# Reshaping a minibinder against a Cellulomonas TetR-type protein

The surface covered by this binder was mostly helical, with aromatic and aliphatic side chains lying among small residues and bordered by polar groups, including arginines. It belongs to an HTH TetR-type domain-containing protein from Cellulomonas, which the 63-residue binder met with two helices and their connecting loop. All structures and changes in binding described here were computed, not measured.

Target sequence: MSASPQRQRILDNAVRILAEHGTGGLTVRAVAAASDCSTTGIYTYFGGKTGLLDAMYADGFTLFGAYVAEPDSLPDPVERLVESCRRYWDWALAHPTQYQLMFVTAQARFEPSAASILIAEATFADLVARVRLVRTDLADEDVDDAAHQLWALLHGYVMLQLFTSSTGADAAVGRFERGVLALLRTGPSPV

Starting binder: SEEEKKRKFKLFLRDYYRFLKRNGFSRDSIKSLLSEIIEAFVEVFGVGLDIDEELSELFEEDD

Predicted complex (target, then binder):
């Protein structure tokens, strides 16, 4: 299933079309044409546009999750978490349309499958685990809350940068990192 | 233009507020997250906004 070169080629072309033309340009016909295959091939591998979007969502979270997890070699849990947050920022700005497919589902008019949601949830579980190592003072429920707040902050900063301006990206990343550090110090209090 | 940046930012801020509400954040957390994003916009883009006024408008939308 996942070993089909043709399936992977179709998926890669769909991601490229999404990046270049947005969700409005992503059609079964456009993807088939780019992949030098019939529309029947798209239906065979993906079940149509909805299945294609779902595969792109799952692929996005798989790649995103691996990318933000790569700072494991750093010895300090705070440094690892901050680097993971910086990788979140970097990935999102490098893949703006795929990021929006993954995190702004209303804009994409798309509902991911249960299997794809599990992949997305594994990415959030990694963030929770990283926050746990930093906030050893918190109960499990409060760690989940802190991770959610951190995610909301990351998302807010990314979307601000994507929607309002690409100007001043270097200054924006500095503010982003200061905001992350501040949240880690002032998040939920221990019960 | 500066006025267009403000207009786009207020639309963005309303969407972000609704995102936070849908995700079940408390009013105190929403206020803190919104304030941080507003401060970031002001600092990075050099556009003046009254944070308390913007927050009041967003919370009134729910009332």
């Amino acid at each position: 299933m996942s070993a089909s070169p043709q399936r992977q080629r179709i998926l890669d072309n769909a991601v490229r079309i999404l990046a270049e033309h947005g969700t409005g340009g992503l059609t079964v016909r456009a993807v088939a044409a780019a992949s030098d295959c019939s529309t029947t091939g798209i239906y065979t591998y993906f079940g149509g546009k909805t299945g294609l979007l779902d595969a792109m969502y799952a692929d996005g979270f798989t790649l995103f999750g691996a990318y933000v997890a790569e700072p494991d070699s750093l010895p300090d849990p705070v440094e690892r978490l901050v680097e993971s947050c910086r990788r979140y920022w970097d990935w999102a700005l490098a893949h703006p349309t795929q990021y929006q497919l993954m995190f702004v589902t209303a804009q994409a008019r798309f509902e991911p499958s249960a299997a794809s949601i599990l992949i997305a949830e594994a990415t959030f579980a990694d963030l929770v685990a990283r926050v746990r190592l930093v906030r050893t003072d918190l109960a499990d429920e409060d760690v989940d809350d802190a991770a959610h707040q951190l995610w909301a902050l990351l998302h807010g900063y990314v979307m601000l940068q994507l929607f309002t301006s690409s100007t001043g990206a270097d200054a924006a990343v500095g503010r982003f990192e200061r905001g992350v550090l501040a949240l880690l110090r002032t998040g939920p209090s221990p019960v | 233009s500066e006025e267009e940046k403000k207009r786009k930012f207020k639309l963005f801020l309303r969407d972000y507020y609704r995102f936070l509400k849908r995700n079940g954040f408390s009013r105190d957390s929403i206020k803190s997250l919104l304030s941080e994003i507003i401060e970031a916009f002001v600092e990075v883009f050099g556009v003046g906004l009254d944070i308390d006024e913007e927050l009041s408008e967003l919370f009134e939308e729910d009332d």

Each mutant was built on, and compared with, the incumbent, meaning the best design so far. Residues numbered above 100 are the target's, and the rest are the binder's.

## 1. F25Y + A40G + V44I

In predicted binding, F25Y + A40G + V44I was a large step backward from the starting design. In the loop, Tyr25 gained a hydrogen bond to the backbone of target His148 but gave up phenylalanine's packing against Gln149. In helix 2, Ile44 still touched Ala172, whereas Gly40 barely reached Tyr157, on which alanine had rested. Glycine also destabilizes helices, making it a plausible, though unproven, culprit.

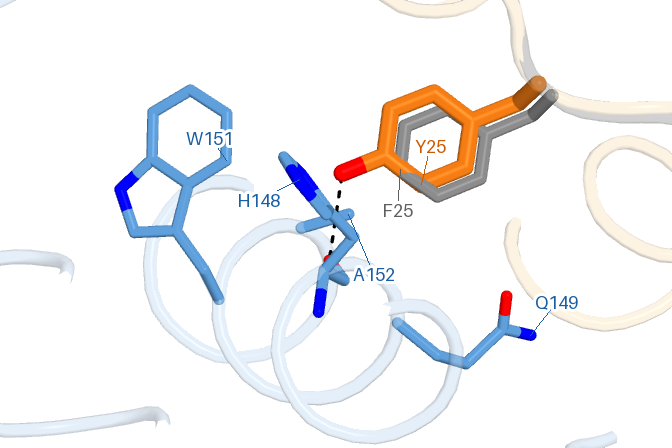
F25Y beside target His148, Gln149 and Ala152, with the old side chain gray, the new one orange and target residues blue. The close-ups each come from a single predicted structure, whose polar contacts are dashed; some don't hold up in repeat predictions, and the text doesn't count them.

## 2. F9Q + E36A

The predicted affinity of F9Q + E36A sank below the incumbent's. Gln9, in helix 1, lost the phenylalanine's contact with target Leu160. Ala36, in helix 2, only grazed Leu153 and Tyr157 and could not replace glutamate's hydrogen bond to Tyr157 or salt bridge to Arg175. Binder Glu39 lost its bridge to that arginine too.

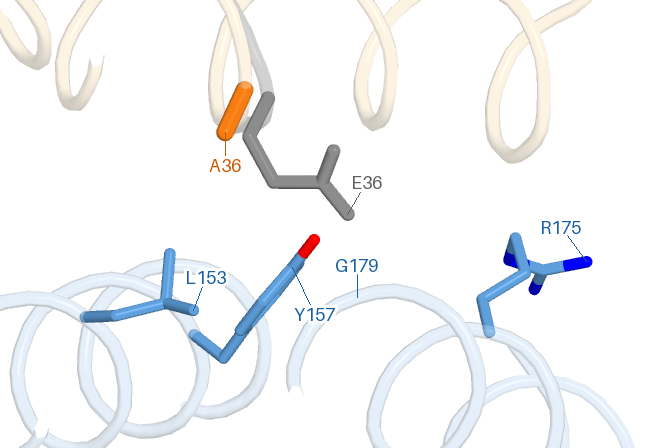
E36A with target Leu153, Tyr157 and Arg175.

## 3. S29Q + A40D

Adding S29Q + A40D was expected to make binding much weaker. Gln29, in helix 2, hydrogen-bonded to target Asp145 in place of serine's partner, Gln149. Asp40 formed a salt bridge with Arg175, but the binder's Glu36, Glu39 and Glu43 all lost theirs. The added carboxylate seemed to compete for an arginine that was already well served.

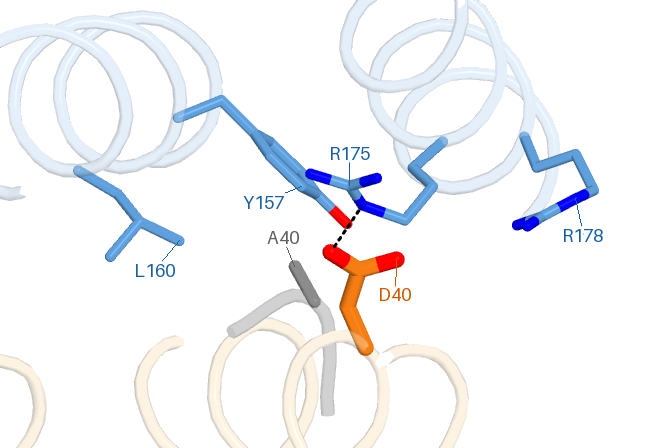
A40D among target Tyr157, Arg175 and Arg178.

## 4. F9M + L20Q + I37L

F9M + L20Q + I37L was predicted to bind far more weakly than the incumbent. No reliable docking emerged, so only the old contacts offered clues: Phe9 had lain against target Leu160, Ile37 against Gly156 and Tyr157, and Leu20 just within reach of Ala152. Polar glutamine may have disturbed the packing between the binder's helices.

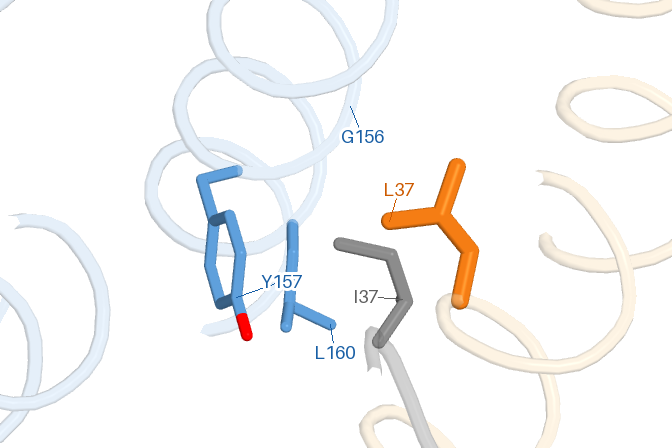
I37L near target Gly156, Tyr157 and Leu160.

## 5. F12S + E36N + I37F

With F12S + E36N + I37F, modelled binding weakened sharply, and again the binder could not be placed with confidence. Serine removed a helix 1 ring that had covered target Met159, Leu160 and Phe163, while asparagine removed the charge facing Arg175. Phe37 may also have been too bulky beside Gly156 and Tyr157.

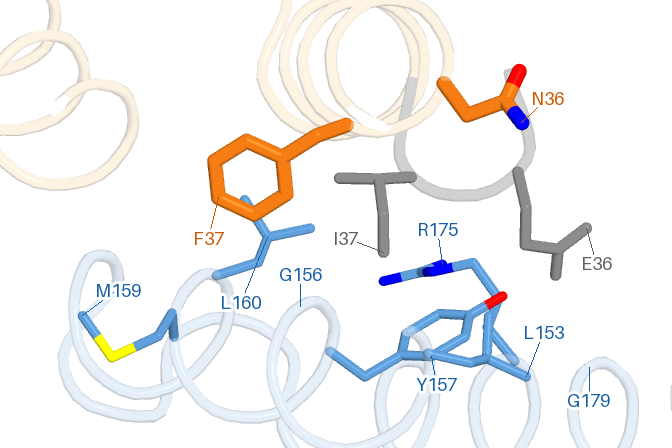
I37F and E36N with target Gly156, Tyr157 and Arg175.

## 6. N23D + F45L

N23D + F45L was predicted to destabilize the complex. Asp23, in helix 1, exchanged asparagine's packing on target Trp151 for a hydrogen bond to His148, and nearby binder Phe19 slipped off Ala152. Position 45, in helix 2, only brushed the region around Thr164 with either side chain. The new hydrogen bond apparently did not repay the lost packing.

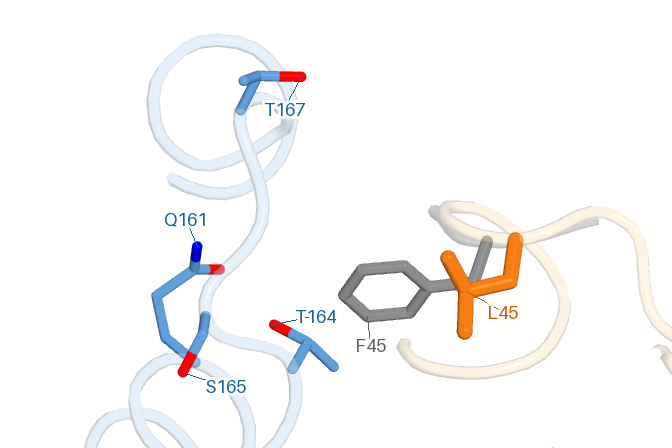
F45L near target Gln161, Thr164 and Thr167.

## 7. F19L + I37T + A40N

As computed, F19L + I37T + A40N was a major setback for binding. Leu19, in helix 1, kept phenylalanine's target partners, Trp151, Ala152 and His155. However, Thr37 and Asn40 both left Tyr157 for Leu160, and binder Ser29 lost its hydrogen bond to Gln149. This suggested that helix 2 had shifted, perhaps because its new polar residues suited the hydrophobic surface poorly.

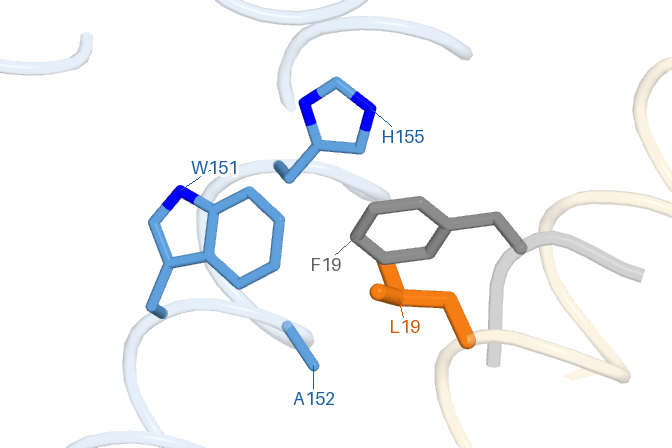
F19L against target Trp151, Ala152 and His155.

## 8. L11A + D15Y + V44I

The predicted affinity of L11A + D15Y + V44I rose above the incumbent's. Asp15, in helix 1, had made no lasting contact, but Tyr15 packed against target Val104 and Met159 and hydrogen-bonded to His155, using both ring and hydroxyl. Ile44 kept Ala172 and extended to Arg175, while position 11 stayed clear of the target. Tyrosine looked the likeliest contributor, although it was not tested alone. All three substitutions were carried forward.

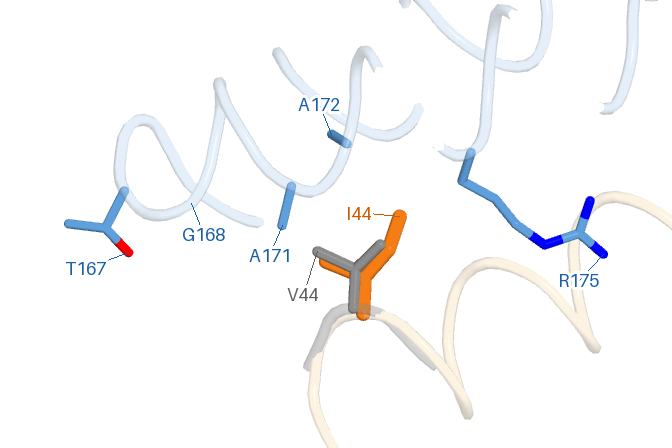
V44I beside target Ala172 and Arg175.

## 9. L33E + F41D

Introducing L33E + F41D was expected to loosen binding greatly, and no credible complex was obtained. In helix 2, Leu33 had rested on target Leu153, and Phe41 had lightly touched Leu160 and Thr164. Carboxylates are costly to bury, and here they may have upset both the interface and the binder's core.

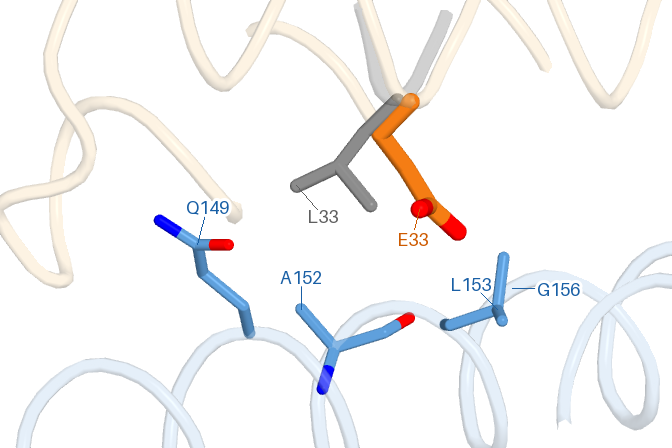
L33E laid onto the earlier design's pose, near target Ala152 and Leu153.

## 10. Y16N + F19M

Y16N + F19M was predicted to show much weaker binding than the incumbent. Its placement was uncertain. Tyr16 had lain over target Gly156 and hydrogen-bonded to the Ala152 backbone, a reach that asparagine probably could not match. Methionine simultaneously replaced the ring that had fitted against Trp151, Ala152 and His155.

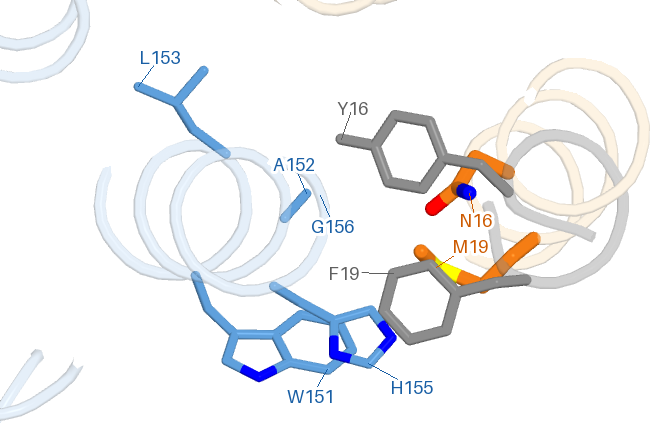
F19M and Y16N with target Trp151, Ala152, His155 and Gly156.

## 11. D28K + I37M

With D28K + I37M, computed binding improved. Position 28, in helix 2, made no steady target contact with either charge, and Met37 covered Gly156 and Tyr157 as isoleucine had. The new contacts appeared on helix 1, where Lys8 reached target Thr164 and Ala11 reached Phe163. Flexible methionine may have let the binder settle more closely, but the local contacts did not explain the gain. Both substitutions joined the incumbent.

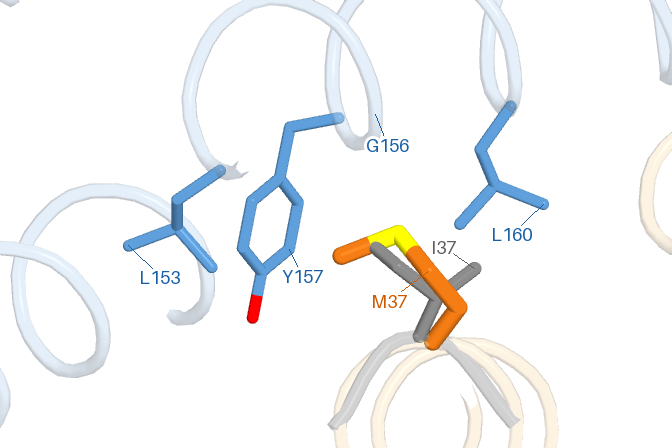
I37M against target Gly156 and Tyr157.

## 12. F12T + Y15D + I44S

In the model, F12T + Y15D + I44S made the complex less stable. Thr12 retained target Met159 and Phe163 and picked up Thr164, but lost Gly156 and Leu160. Asp15 surrendered tyrosine's packing on Val104 and Phe163 and its hydrogen bond to His155, and Ser44 let go of Ala172 and Arg175. These smaller, polar side chains probably left too much hydrophobic surface uncovered.

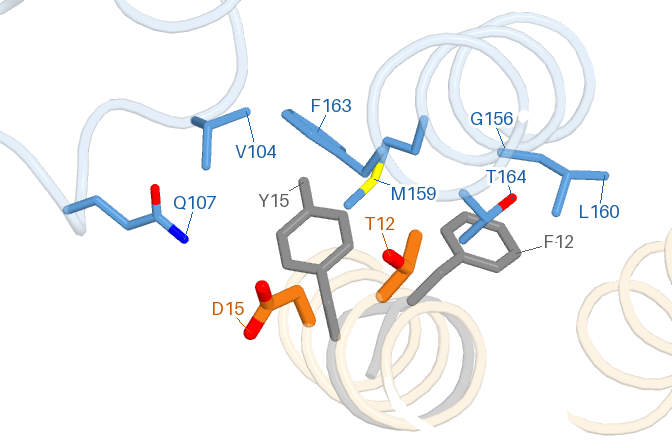
F12T and Y15D with target Val104, Met159, Leu160 and Phe163.

## 13. L33F + E36I + V42I

For predicted binding, L33F + E36I + V42I was neither a gain nor a loss. Phe33 kept leucine's contact with target Leu153 and added Gln149 and Ala152. Ile36 still packed on Leu153 but forfeited the bonds to Tyr157 and Arg175, while position 42, in helix 2, stayed off the interface. Extra packing may have offset the polar losses, and the incumbent stood.

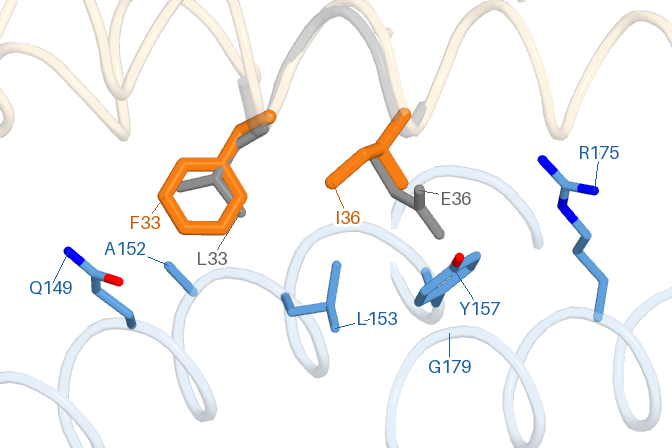
E36I and L33F with target Gln149, Leu153, Tyr157 and Arg175.

## 14. S32A + L33F + A40S

The modelled affinity of S32A + L33F + A40S stayed about level with the incumbent's. Phe33 again spread across target Gln149, Ala152 and Leu153, and position 32 made no stable contact before or after. Ser40 hydrogen-bonded to Arg175 but lacked alanine's packing on Tyr157, and binder Ile44 lost touch with Arg175. Gains and losses seemed to cancel, and nothing was carried forward.

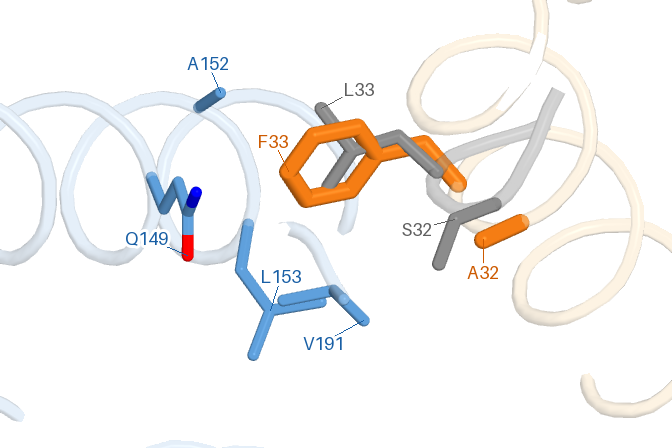
L33F and S32A with target Gln149, Ala152 and Leu153.

## 15. F19P + F25W + I44F

Adding F19P + F25W + I44F was predicted to weaken binding severely, leaving no trustworthy bound structure. Proline removed the ring beside target Trp151 and probably distorted helix 1. Trp25 and Phe44 may also have overfilled their sites, near Ala152 and Ala172 respectively.

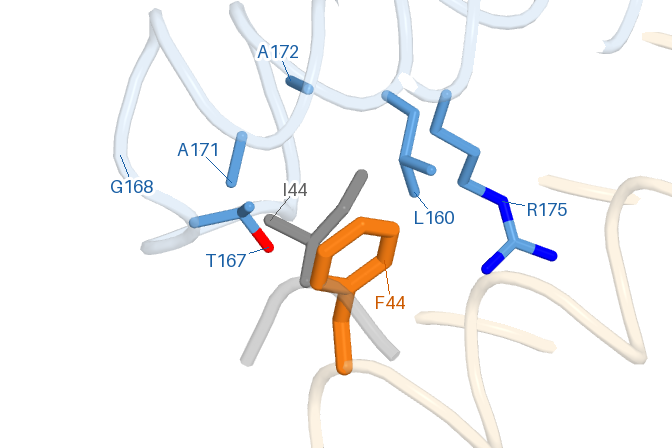
I44F near target Ala171, Ala172 and Arg175.

## The final design

The best design came from mutant 11 and carried L11A + D15Y + D28K + I37M + V44I. It was predicted to bind better than the starting design, with a confidently modelled interface.

Final binder: SEEEKKRKFKAFLRYYYRFLKRNGFSRKSIKSLLSEMIEAFVEIFGVGLDIDEELSELFEEDD

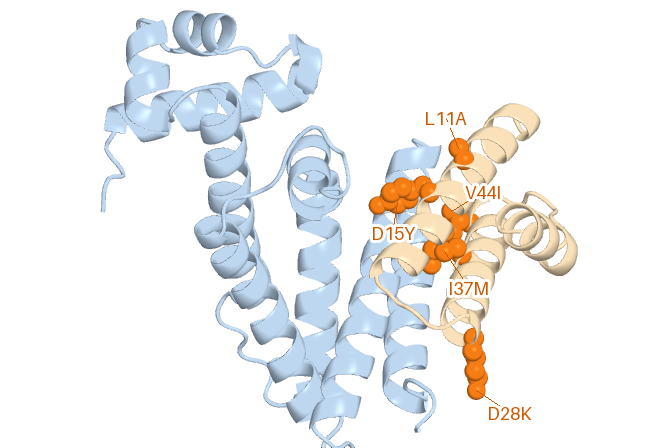
The final complex, with the target pale blue, the binder pale orange and side chains that differ from the start as orange spheres.

## What this target wants

The predictions favored hydrophobic cover along the target helix running from His148 to Thr164, though no substitution was tested alone. On binder helix 1, that meant aromatic rings: Phe9 and Phe12 around Leu160, Tyr15 reaching Val104 and His155, Tyr16 over Gly156, and Phe19 against Trp151. The loop's Phe25 continued that cover to His148.

On helix 2, the models favored leucine or phenylalanine at 33, methionine at 37, a small alanine or serine at 40, and isoleucine at 44. Glu36, Glu39 and Glu43 paired with target Arg175, Glu43 also with Arg178, although Glu36 could give way to isoleucine in a mutant that also had Phe33.

The predictions argued against shrinking the helix 1 aromatics, placing carboxylates at 33, 40 or 41, and putting glycine or proline into the helices. A new hydrogen bond or salt bridge was no assurance of tighter predicted binding when existing contacts were lost along with it.